# Mutating a minibinder against a Rhodococcus DUF3263 protein

The target is the DUF3263 domain-containing protein from Rhodococcus.

Target sequence: MNETNFNYMITFAKKWRHRGGGSGEDILVEFGLSQAEYFRQLQMILDERVGAASDLPPDLRHELRSICSARLLRQTPQQYSQ

Starting binder sequence: NPVVLTDENFRQIRELAPLLKERRKGAKAAGEKRDARIYKQLIDRLQSGNPEIQAMAINNSKVVLAM

Computed backbone of the complex, before any changes:
């Protein structure tokens, strides 16, 4: 895993924290990740305090973690009912 | 740390940009506006002249093209 990418993911999340954490379009262009993958990895980085996540103020870590949870919860199911 | 593109990176850009342009043309013809914007942004980044942006775009373009 590239710590530079983890730091960039945190920088991106901080930039977009007041707008829901970033669009799936921007995430795919910036990181080559689906938004589900991005927020899963970001959640892991925040929880394990990897790289720049180790230096985040507790309130900011909490806010970014909440964004991850919200985005992962509202991910569209793969198929529509019926 | 300054990013310096290798000869391989320039070759990858020359190969990836036309593939993305073809995908963009197909997406536009199909009315898939989100996909067309993604391809356009990757093309622009590959051709930006900023080595750091270009290096990331090489990797991300490979991922997107494999989808």

All structures and binding outcomes here are computed predictions rather than measurements.

## Round 1: L42Y

If the binder acquires L42Y, the complex is predicted to be far less stable. In the starting design, our first parent, L42 on helix 2 rests against target V29. With tyrosine there, no reliable binding pose emerges, which suggests that a large ring with a polar tip fits poorly at this aliphatic contact.

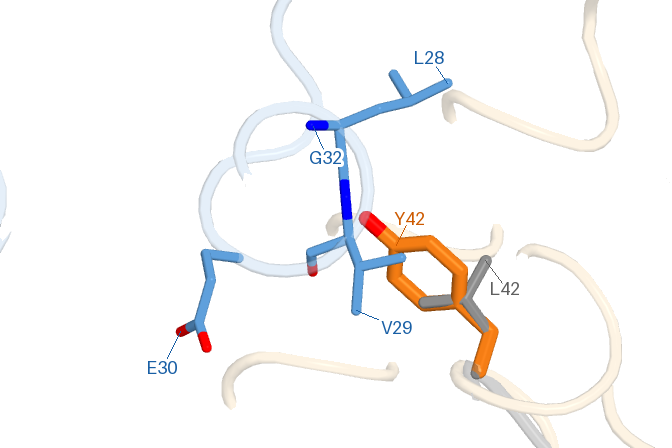
L42Y overlaid on the parent's pose, with the old side chain gray, the new one orange, and target L28, V29, E30 and G32 blue. Only one of the repeated predictions is pictured each time, with dashes for its possible hydrogen bonds; the text follows the consensus of the predictions, so the two can differ.

## Round 2: V64Y

Against the target, V64Y is a large predicted step back from the parent. The binder's V64, on helix 3, makes a hydrophobic contact with target L28, and the mutant cannot be placed with confidence. A space suited to valine may be too small for tyrosine.

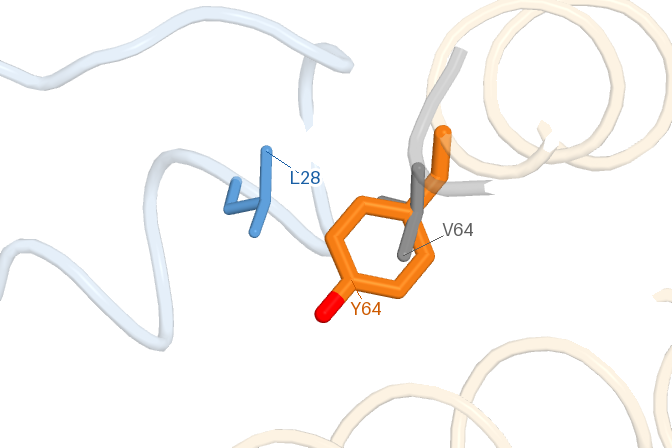
V64Y beside target L28.

## Round 3: R37F

R37F makes the design bind better in the prediction. On binder helix 2, R37 lies against target E25 and forms a salt bridge with it. Phenylalanine keeps the packing without the charge, so a broad surface against the glutamate's carbon chain may compensate for the lost ion pair. The R37F design becomes the parent.

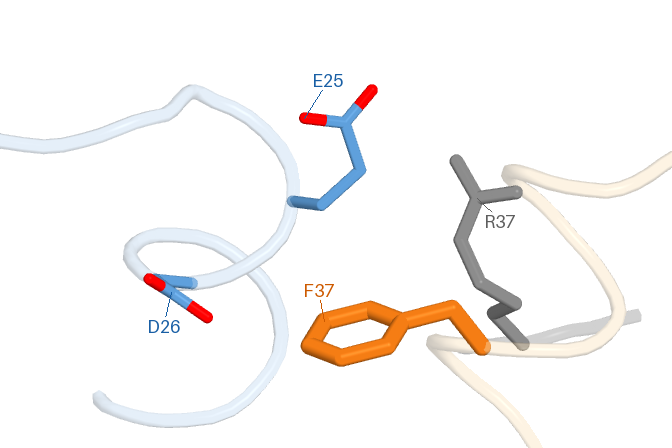
R37F with target E25 and D26.

## Round 4: M56A

M56A in the binder greatly weakens predicted binding. M56 reaches from helix 3 to the ring of target Y8, a favorable partner for methionine's polarizable sulfur. Alanine is probably too short to bridge the gap, and the mutant has no dependable pose.

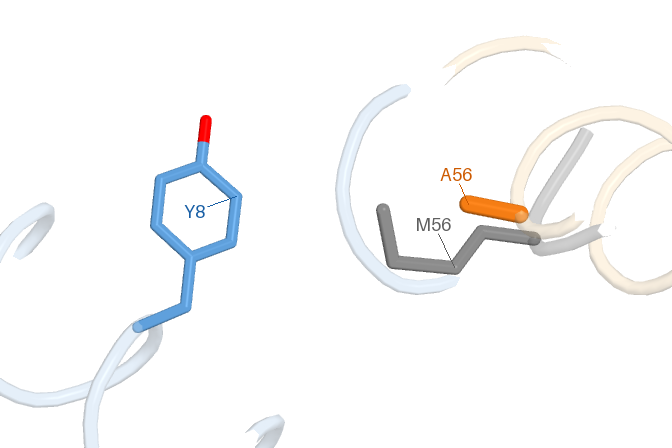
M56A near target Y8.

## Round 5: I38L

With I38L, we can expect a much less stable complex. I38 on binder helix 2 touches target E25 and V29, whereas the leucine variant finds no convincing placement. The two side chains are equal in size and similarly hydrophobic, so the position of the branch seems to matter.

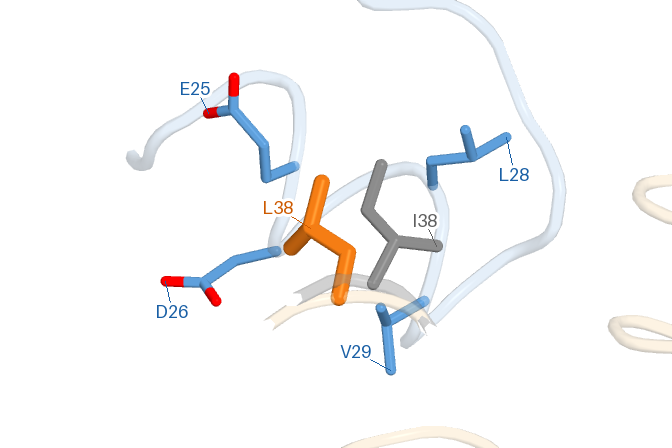
I38L overlaid on the parent's pose, with target E25, D26, L28 and V29.

## Round 6: M56F

M56F falls far below the parent in modelled binding. The helix 3 methionine loses its packing against target Y8, and phenylalanine makes no lasting target contact in its place. Together with M56A, this suggests that the position needs both reach and flexibility.

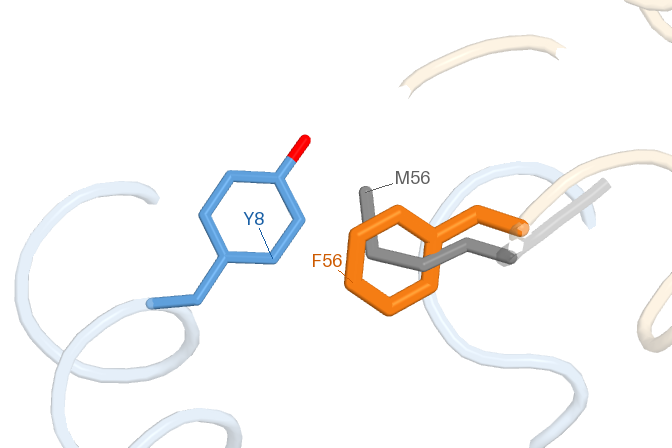
M56F near target Y8.

## Round 7: R34S

R34S makes little difference to predicted binding. R34 on binder helix 2 packs against target E25 and forms a salt bridge with it. Serine still touches E25 and offers a hydrogen bond, which appears to be an adequate substitute. The parent keeps R34.

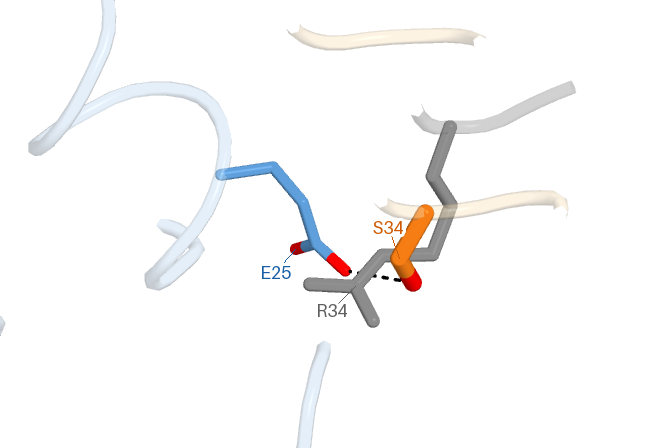
R34S beside target E25.

## Round 8: I38F/M56P/N60K

Together, I38F/M56P/N60K sharply weaken computed binding. In the parent, I38 meets target E25 and V29, while M56 meets Y8. The binder's N60, on helix 3, hydrogen-bonds to the target backbone at V29, E30 and G32 and lies against F31 and G32.

The mutant's pose is uncertain. Phenylalanine may crowd the interface, proline may distort helix 3, and lysine lacks asparagine's amide, but this round cannot separate those effects.

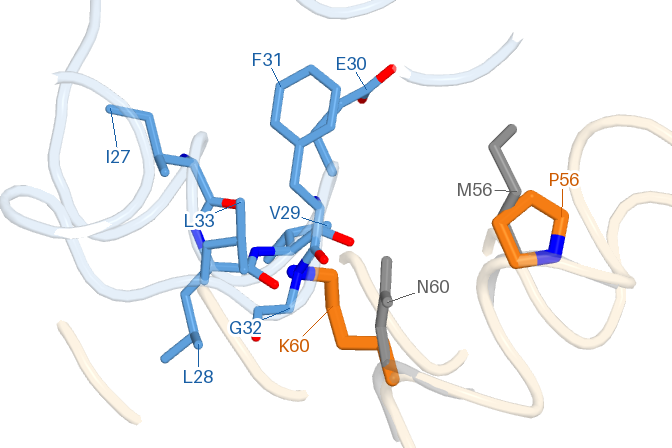
N60K and M56P overlaid on the parent's pose, with target I27 through L33.

## Round 9: R45A

Should the binder take on R45A, the modelled complex becomes far less stable. R45 on helix 2 lies against target V29 and forms a salt bridge with E30. Alanine removes both the long chain and the charge, either of which could explain why no trustworthy pose remains.

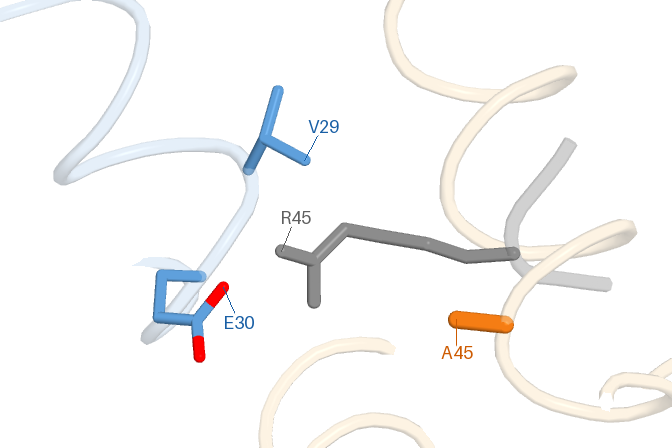
R45A with target V29 and E30.

## Round 10: N9Q

N9Q is a regression from the parent in predicted binding. Position 9 sits on binder helix 1, where neither asparagine nor the longer glutamine consistently touches the target. The contacts do not explain this loss.

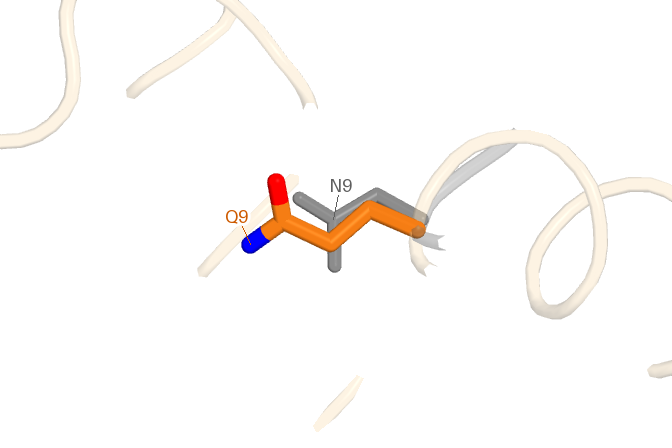
N9Q, with no target residue close enough to draw.

## Round 11: R34E

R34E is predicted to make the design bind much worse. It puts a negative charge where the binder's arginine pairs with target E25, and the complex has no reliable arrangement. Since neutral serine is tolerated here, repulsion between the glutamates is a likelier cause than the missing salt bridge alone.

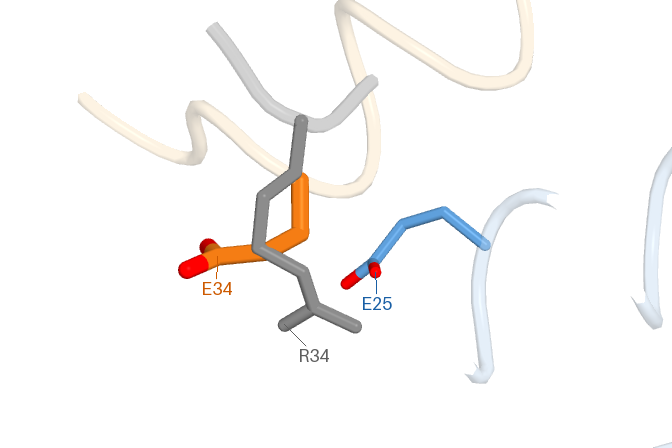
R34E beside target E25.

## Round 12: E32R/F37R/Q41R

E32R/F37R/Q41R in the binder strengthens predicted binding. On helix 2, the parent's Q41 only packs against target V29, while R41 keeps that contact and adds salt bridges to E25 and D26. Restoring R37 brings back its own bridge to E25. Binder position 32, in a loop, has no persistent target contact before or after.

There are losses too: binder R34 gives up its bridge to E25, and R45 loses its packing against V29 and its bridge to E30. Arginines at 37 and 41 plausibly suit the adjacent target acids, though this round alone cannot credit any single mutation. All three carry forward into the new parent.

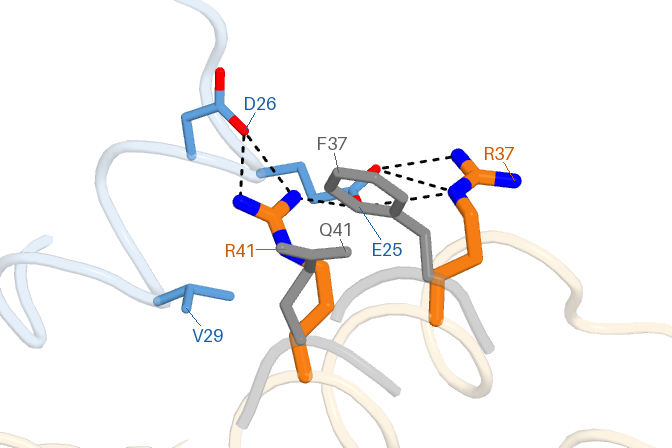
Q41R and F37R with target E25, D26 and V29.

## Round 13: R37K

Assuming the binder acquires R37K, the complex is expected to be less stable. Like arginine, lysine packs against target E25 and forms a salt bridge, so the contacts offer no clear explanation. One possibility, consistent with R37F, is that a flat group covers E25 better than lysine's narrow tip.

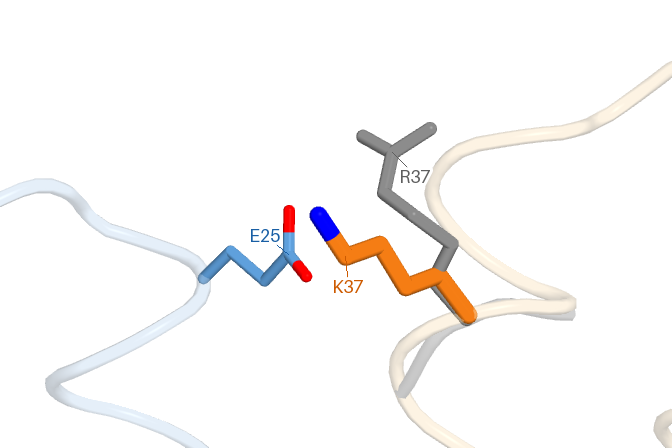
R37K beside target E25.

## Round 14: R41Q/V63L/M67L

R41Q/V63L/M67L marks a steep predicted decline from the parent. Before the change, binder R41 bridges to target E25 and D26, V63 on helix 3 just grazes G32, and the terminal M67 rests on L28. Afterward, the binder's placement is unresolved. The lost charge and the reshaped hydrophobic side chains could each contribute.

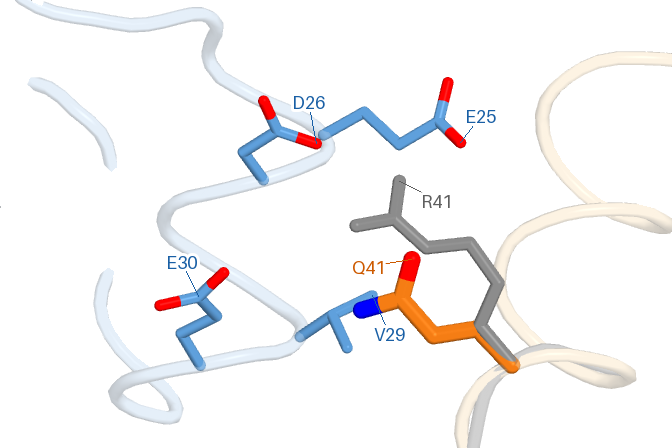
R41Q overlaid on the parent's pose, with target E25, D26, V29 and E30.

## Round 15: I38L/R45H/E52Q

I38L/R45H/E52Q makes computed binding far worse. In the parent, I38 sits against target E25, L28 and V29, R45 only brushes V29 and E30, and E52 on helix 3 hydrogen-bonds to Y8.

The mutant adopts a different pose, with L38 against target M1 and E48, H45 hydrogen-bonded to E48, and Q52 without a regular partner. These new contacts probably reflect a poorer fit at the original site. I38L is a suspect after round 5, but it is not isolated here.

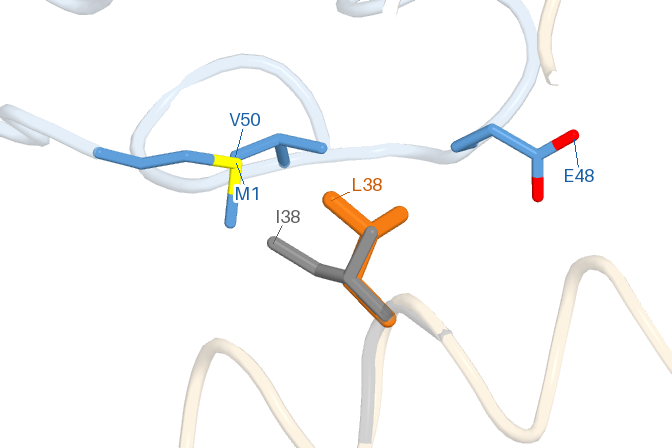
I38L with the old binder overlaid on the new pose, near target M1, E48 and V50.

## Round 16: R34N/E52G/N60V

R34N/E52G/N60V greatly weakens modelled binding. The three binder residues it replaces contact target E25, Y8 and the V29 to G32 stretch, respectively, and no credible pose survives. Valine's side chain cannot make the hydrogen bonds of N60, and glycine may loosen helix 3, but each mutation's share is unknown.

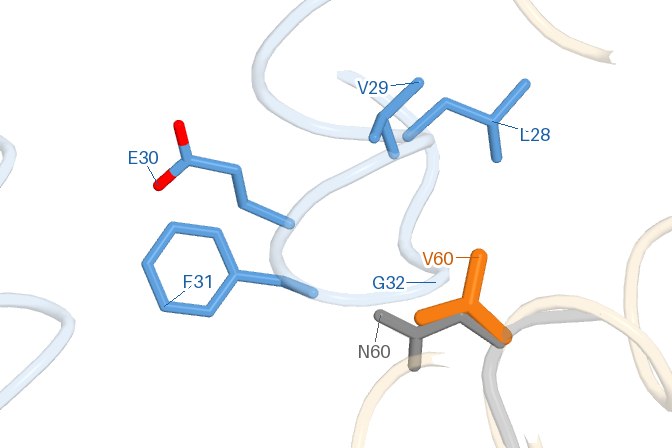
N60V overlaid on the parent's pose, with target L28 through G32.

## Round 17: R32E

With R32E, the complex is predicted to be about as stable as before. Neither residue at this binder loop position holds a target contact, and the parent keeps R32.

This reversal helps interpret round 12. The variant differs from the starting design only by Q41R, yet it roughly matches the parent, which points to R41 as the main source of the gain.

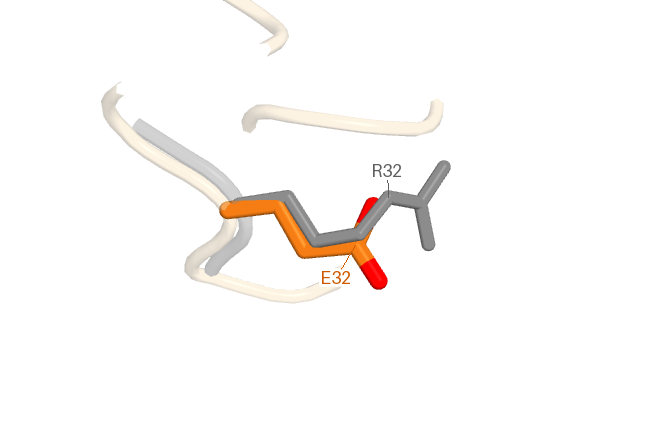
R32E, with no target residue close enough to draw.

## Round 18: R37V

R37V is a large setback in predicted binding. The binder's arginine offers target E25 both packing and a salt bridge, while valine hardly reaches it. Binder R45 regains its contacts with V29 and E30, but these do not make up the loss. Given the earlier result with phenylalanine, albeit in another parent, reach and surface seem more important here than hydrophobicity alone.

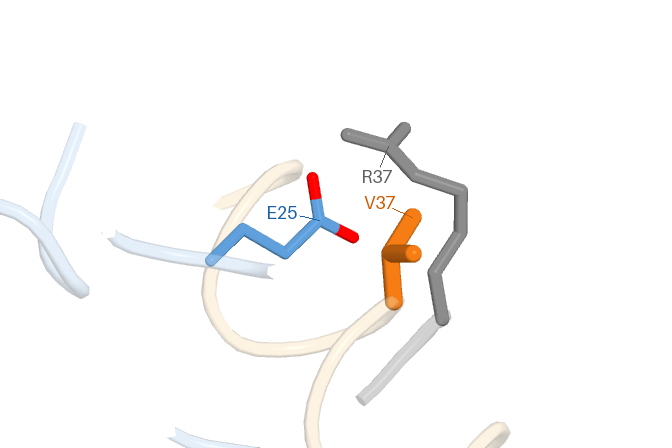
R37V beside target E25.

## Round 19: E52W

E52W leaves the design binding much as before, according to the prediction. On binder helix 3, glutamate's hydrogen bond to target Y8 gives way to tryptophan packing against T4. One contact may offset the other, or neither may contribute much. The parent keeps E52.

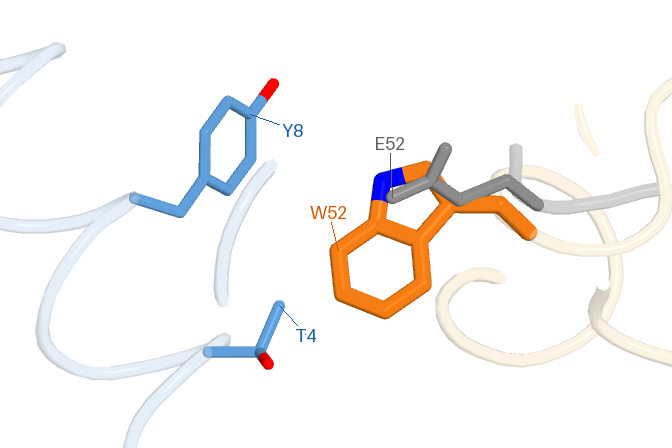
E52W with target T4 and Y8.

## The final design: E32R/Q41R

The best design is the one from round 12, predicted to bind far better than the start and with a confidently modelled interface. Because F37R undoes R37F, its net mutations are E32R/Q41R.

Final binder sequence: NPVVLTDENFRQIRELAPLLKERRKGAKAAGRKRDARIYKRLIDRLQSGNPEIQAMAINNSKVVLAM

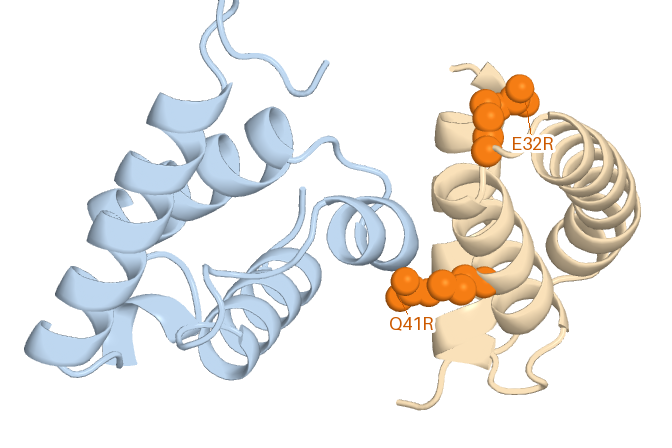
The whole final complex, with the target pale blue, the binder pale orange, and side chains that differ from the start as orange spheres.

## What this target wants from a binder

The predictions favor positive charge facing target E25 and D26, above all arginine at binder position 41. Position 37 prefers a long side chain with a flat end: arginine does better than lysine or valine alongside R41, and phenylalanine does better than arginine alongside Q41. Position 34 accepts arginine or serine, but glutamate is strongly disfavored.

Around target L28 and V29, the favored binder surface is aliphatic and closely fitted, made of I38, L42, V64 and M67. Avoid tyrosine at 42 or 64, and even leucine at 38. Against target Y8, flexible M56 is preferred to alanine or phenylalanine, while binder position 52 tolerates glutamate or tryptophan.

The models also support keeping the binder's N60 amide against the target backbone, although N60 and M67 are changed only in combinations. Finally, sparse contacts do not make a residue safe to change. Binder R45 is marginal in the final interface and N9 lies outside it, yet R45A and N9Q each reduce predicted binding in an earlier parent.